# A nanobody against ribosomal protein uS8

The surface this nanobody covers combines a glutamate-rich stretch of helix, loops with exposed backbone, and a second helix bearing lysines. It belongs to small ribosomal subunit protein uS8 from Candidatus Levybacteria.

Target sequence: MNYPVGDFLIRIKNAYMAGKKEVVAPSSKNILAISKILEEEGYIKKTKENKEERKIIVELSYSGRIPALSDVKLVSKPSVHEYFGKRKLMRATRAHGISVVTTNKGIMTSKKARSIGVGGELICHIS

Starting nanobody: DVQLQASGGGSVQAGGSLRLSCVASQNIFDDLPMGWYRQVPGSQRERVALIRDRFRSYAGSVEGRFTISRDNAKNSIYLQMNNLKPEDSAVYYCRAALADYYWGQGTQVTVSS

Predicted starting complex, target first:
């Protein structure tokens, strides 16, 4: 797949559906950044990085049988110019779950982007 | 933005219990992630409990002793802290959406030997 971020997110979703405890993925700046957002937001338990092998190990989180992440909706249409200013990010943010954006200051949630006053391109919705 | 007010802290002997409360300024709902965090001066804040819908998780250091709960009708979450230890002494904060910049005021918990 020529969309590593999307592939990573779908791999996480599929692993949860299969009841797996871990996901191993190639490490990159963008994948690490998204994995850390998932960790901070409670959608995964922990991100472990093996810099020498350029891999990350994502530990999944469950409450009994309930997975921490139930859905990923990718918003990857390169021909759609969805640059969001602070006010537009408020309107695009979903009421439930989180939205992840890419900005000139890095990949972050739309809430963080709004709070620091940057715009960006919407990547996905996670719930 | 949702404003949150944490309360219920105090001083207690080791082995004791406290119940923290956090009241939101706006209606909360089941799939809004909410959490309790704590901070000892000079250290980074630590998430001790998370609730989202029916999902709950805890830091290993408090698992089995702390219980997070939510009452949407009262716009509140709670942290029941049992079998408290001196290591649990900290300022406790609550948050919604988990990645908010604004921590607000916390509530001090002090556990003495």

Numbering is sequential along each chain and follows no antibody scheme. All structures and outcomes here come from computation, and none from measurement.

At the start, the binder's CDR2 lies across the target's loops, framework residue R47 reaches the acidic helix, and CDR3 meets the lysine-bearing one. Each candidate is made from the best design so far and compared with it.

## Across the CDRs

What does F29W, a larger aromatic ring in CDR1, do?

Result: Predicted affinity is about the same, and F29 stays. Phenylalanine rests against the target's A95, whereas tryptophan rests against neighbouring H96, apparently an even trade.

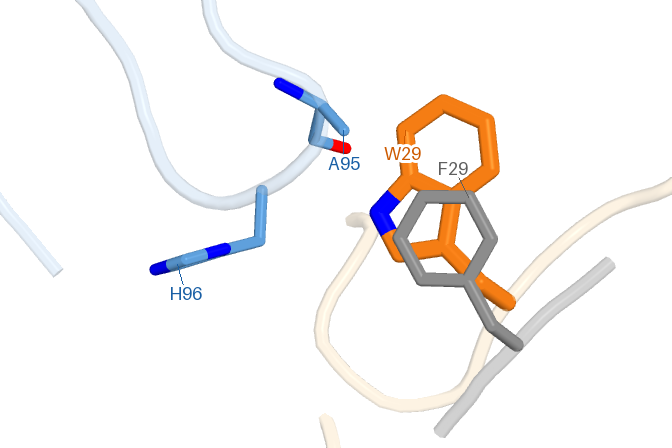
F29W beside target A95 and H96, with the old side chain gray, the new one orange and target residues blue. In every panel, a dashed line is a polar contact in that particular model; some don't hold up in repeat predictions, and the text doesn't count them.

How does R52H in CDR2 fare?

Result: Predicted affinity hardly changes, so R52 remains. Arginine hydrogen-bonds to the backbone of target G42 and A68 and lies against Y43. Histidine keeps the A68 bond and Y43 contact in a shifted pose. Binder R47 loses its bond to target E39, while binder D31 gains one to the backbone of target G97, so gains may offset losses.

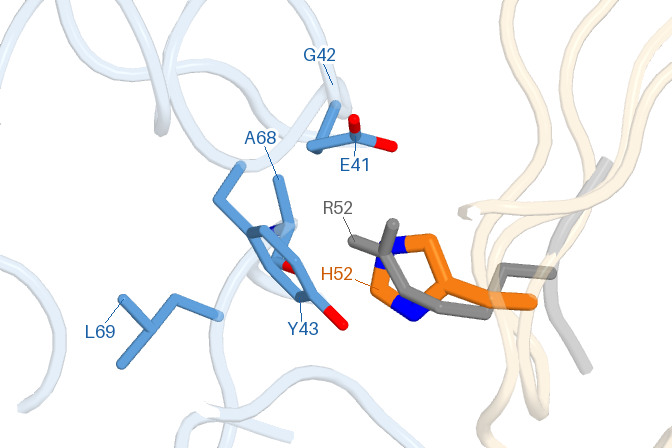
R52H among target E41, G42, Y43, A68 and L69.

What happens when R54Q in CDR2 joins A97T and Y101S in CDR3?

Result: Predicted affinity is far higher, and all three replacements are carried forward. Where alanine only grazes target E41 and K111, T97 sits against E40, hydrogen-bonds to its backbone, and uses its own backbone to bond with K111. Position 54 gives up target I66, and position 101 gives up target K112 and S115.

The pose shifts, bringing binder P33 against target E41, while binder R47 trades the backbone of target E40 for that of I44 and K45. This new seating may explain the gain, but no single replacement can be credited.

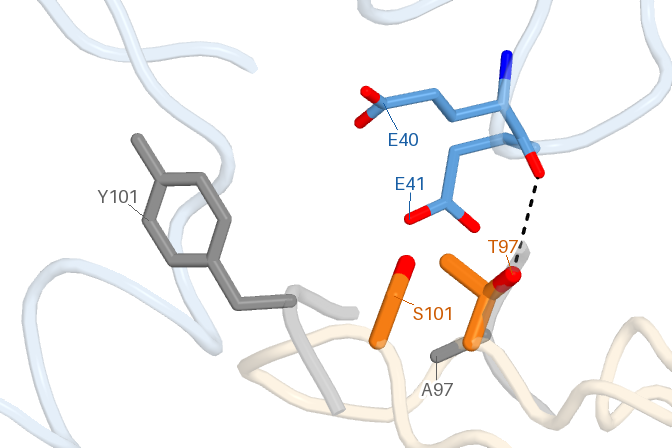
A97T and Y101S with target E40 and E41, the old binder laid onto the new pose.

What comes of combining F29Y, S57Y and D100T, one in each CDR?

Result: Predicted affinity decreases, and the candidate is set aside. Position 29 now has no lasting target contact with either ring. Y57 reaches target K45, where serine only brushes S61, but T100 loses aspartate's salt bridge to target K112. The bridge from binder R95 to target E40 also goes, as does the backbone bond from binder Y58 to target K45. Lost charge pairing is a plausible cause, though the replacements are not tested separately.

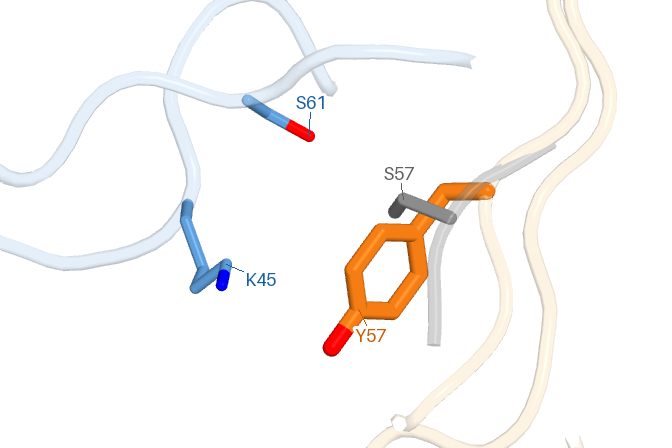
S57Y near target K45 and S61.

## The target's loops and acidic helix

How does the design respond to R56I in CDR2?

Result: Predicted affinity is far lower, so R56 is retained. Arginine bonds to target S63 through its own backbone, and with isoleucine the complex cannot be placed reliably. Isoleucine branches right beside the backbone and may disturb the local shape that this bond needs.

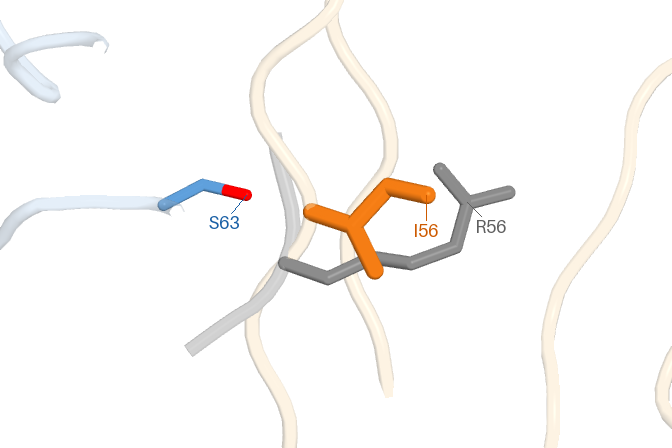
R56I beside target S63.

What about R52Y, which puts a phenol ring in CDR2?

Result: Predicted affinity decreases sharply, and the replacement is dropped. In the best design so far, R52 bonds to the backbone of target E41, G42 and A68 while leaning on Y43. Tyrosine yields no dependable binding arrangement. Since the smaller histidine is tolerated in the starting design, tyrosine's rigid bulk may be the difficulty.

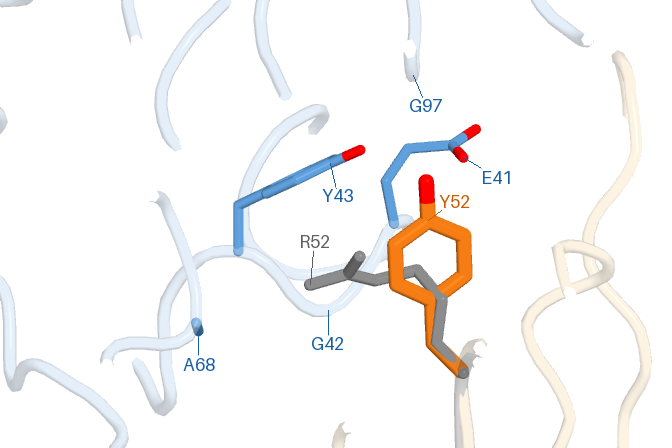
R52Y laid onto the earlier design's pose, with target E41, G42, Y43, A68 and G97.

Does P33V in CDR1 change anything?

Result: Predicted affinity increases, and V33 is carried forward. Valine lies against target E41, as proline does. Meanwhile, binder T97 loses its bonds to target E40 and K111, and binder D100 sits less closely against target K112. The contacts do not explain this gain.

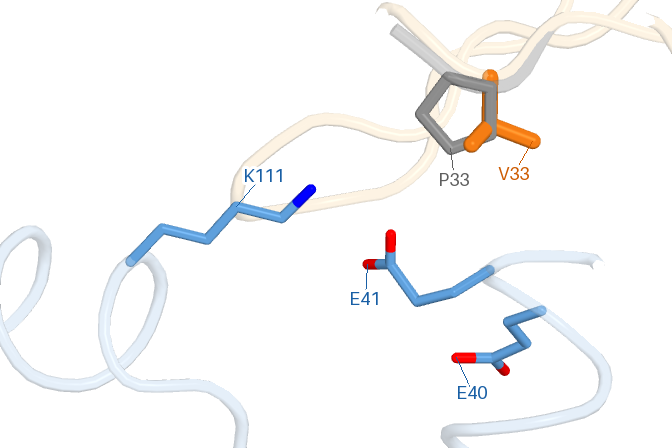
P33V near target E40, E41 and K111.

What follows from R95E, a charge reversal in CDR3?

Result: This candidate has much lower predicted affinity and is discarded. R95 forms a salt bridge with target E40, whereas the glutamate version finds no convincing placement. A negative charge here probably turns attraction to the acidic helix into repulsion.

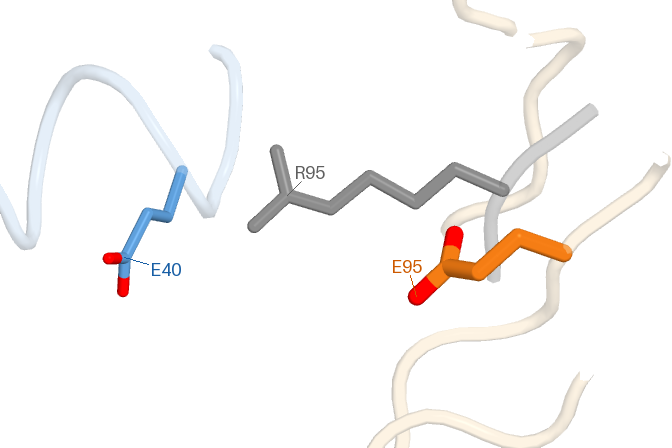
R95E beside target E40.

How does R52Y behave with V33 in place?

Result: Predicted affinity is again far lower, and R52 stays. Arginine's bonds to the backbone of target E41, G42 and A68 give way to an uncertain pose, suggesting that the CDR1 change does nothing to accommodate tyrosine.

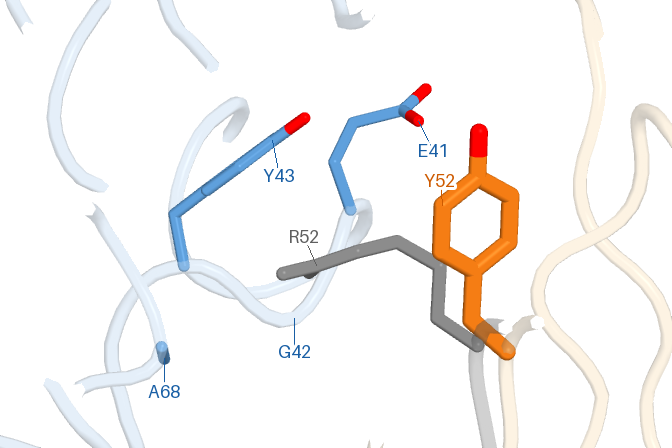
R52Y laid onto the earlier design's pose, beside target E41, G42, Y43 and A68.

## CDR2 and its neighbours

What do V33A in CDR1 and R52P and F55W in CDR2 do together?

Result: Predicted affinity decreases greatly, and none is kept. Beforehand, V33 touches target E41, R52 bonds to target backbone, and F55 nestles against target S61, Y62, S63, P67 and A68. Afterwards, no trustworthy pose emerges. Proline cannot donate arginine's hydrogen bonds, but the smaller alanine or bulkier tryptophan could also contribute.

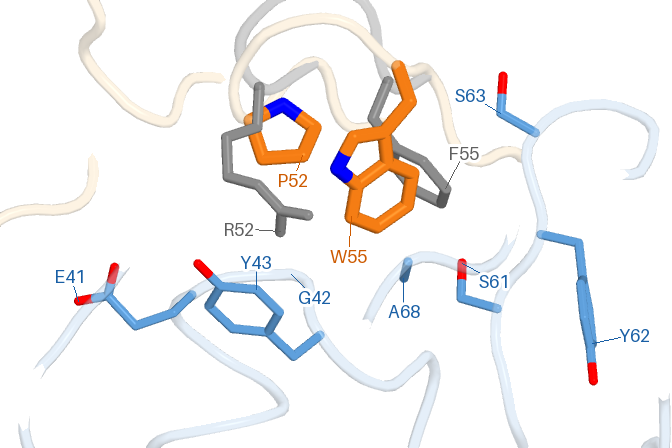
F55W and R52P laid onto the earlier design's pose, with target E41, G42, Y43, S61, Y62, S63 and A68.

And leucines across CDR2 and CDR3, through R52L, F55L and T97L?

Result: Predicted affinity is much lower, leaving the best design so far unchanged. The binder has no well-defined position on the target. Leucine supplies neither R52's polar tip nor F55's flat ring, so those losses are likelier causes than the change at T97, which only skims the target. This candidate alone cannot separate them.

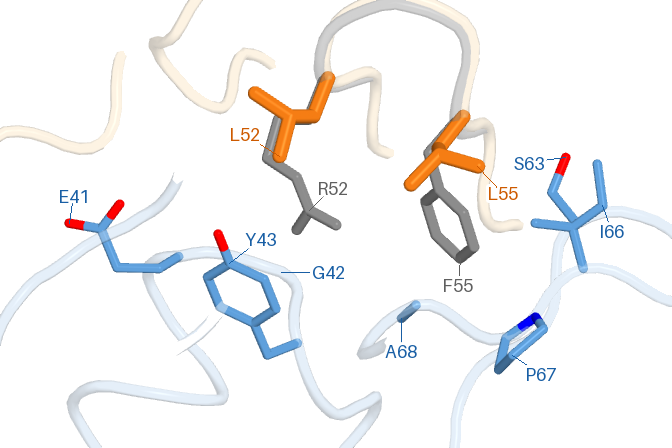
F55L and R52L laid onto the earlier design's pose, with target E41, G42, Y43, S63, I66, P67 and A68.

What is the effect of L50N, a polar replacement in CDR2?

Result: Predicted affinity is lower, so L50 stays. Leucine covers target G42, while asparagine bonds to the backbone of target E39 and E40. The pose shifts, and binder R47 exchanges its bonds to the backbone of target E39, I44 and K45 for a salt bridge with E39. The new polar contacts seem to be worth less than the arrangement they displace.

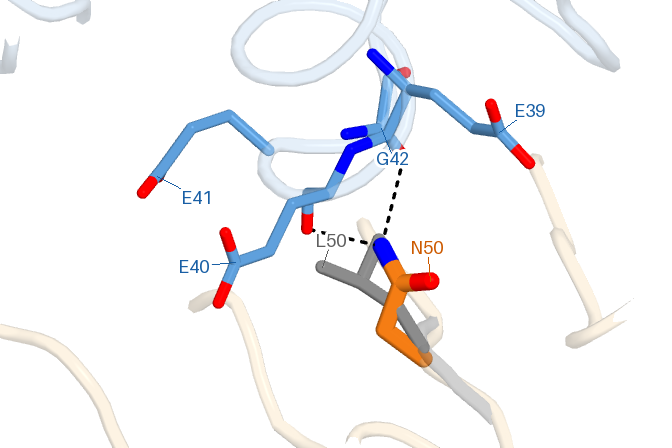
L50N with target E39, E40, E41 and G42, the old binder laid onto the new pose.

Where does R56L in CDR2 lead?

Result: Predicted affinity is essentially unchanged, and the replacement is not adopted. Leucine preserves the backbone bond to target S63, so arginine's charge appears dispensable. Leucine branches farther from the backbone than isoleucine, which supports shape as the reason the two fare so differently.

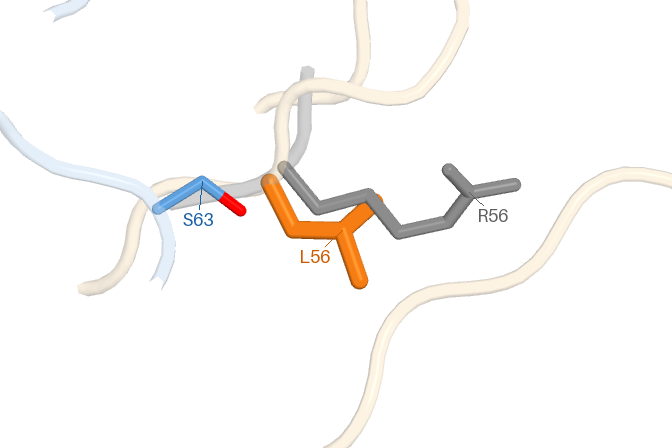
R56L beside target S63.

## CDR3 and the edge of CDR2

What does T97L in CDR3 do on its own?

Result: Predicted affinity increases, and L97 joins the best design so far. Threonine only skims target E40, E41 and K111. Leucine settles against both glutamates, probably along their nonpolar stems, and its backbone bonds to K111. This points to the CDR2 replacements as the trouble in the triple-leucine candidate.

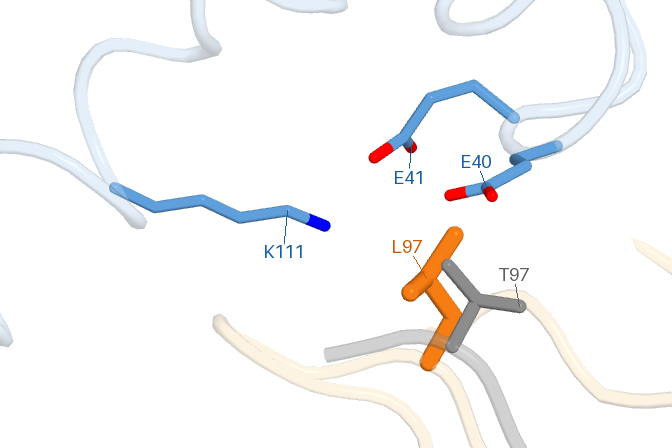
T97L among target E40, E41 and K111.

Does shortening a CDR2 side chain with Q54S matter?

Result: Predicted affinity holds roughly steady, and Q54 remains. Glutamine has only a glancing contact with target S63 and serine has no lasting one, so there seems little to lose.

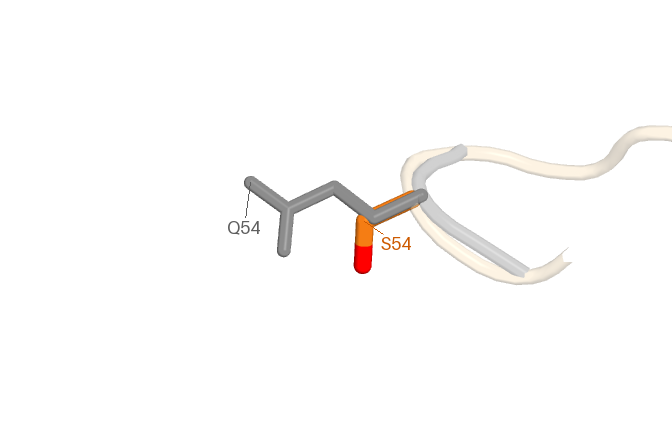
Q54S, with no target residue close enough to be drawn.

What happens when L97G removes a CDR3 side chain?

Result: Predicted affinity decreases steeply, so L97 is kept. Glycine merely brushes target E41, losing leucine's close fit and the bond to target K111. Binder R52 also loses its bonds to target E41 and G42, and new contacts between binder D31 and target H96 do not compensate. Leucine may therefore help seat CDR2 as well as its own loop.

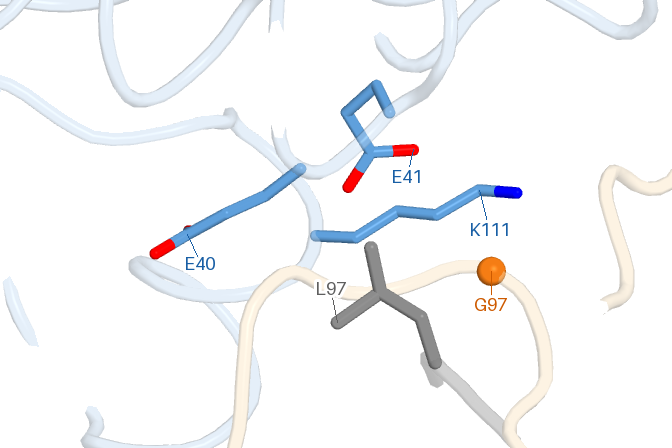
L97G near target E40, E41 and K111.

## The whole interface

The best design overall carries P33V, R54Q, A97L and Y101S relative to the start. Its predicted affinity is far higher than the starting nanobody's, and its interface is modelled with confidence.

Final nanobody: DVQLQASGGGSVQAGGSLRLSCVASQNIFDDLVMGWYRQVPGSQRERVALIRDQFRSYAGSVEGRFTISRDNAKNSIYLQMNNLKPEDSAVYYCRALLADSYWGQGTQVTVSS

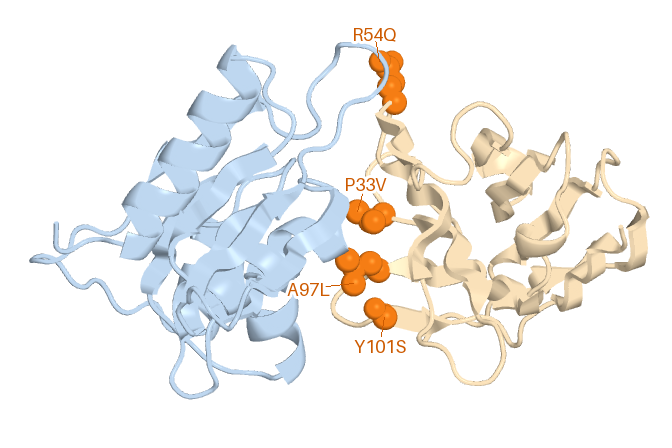
The final complex, with the target pale blue, the binder pale orange and side chains that differ from the start as orange spheres.

At the target's acidic helix, the predictions favor a positive charge flanked by nonpolar side chains: binder R95 pairs with target E40, V33 meets target E41, and L97 covers both. At the other helix, they favor backbone bonds from binder L97 and L98 to target K111, and an acidic D100 opposite target K112.

Along the target's loops and strand, they favor hydrogen-bond donors at binder R47 and R52 to meet exposed backbone, with L50 over target G42 and the ring of F55 against the loop from S61 to A68. Binder S57 and the backbone of Y58 add bonds to target S61 and K45, respectively. Binder positions 29 and 54 appear more forgiving.

In the binder, the predictions argue against a negative charge at 95, glycine at 97, tyrosine at 52, isoleucine at 56, asparagine at 50, and giving up R52 and F55 together.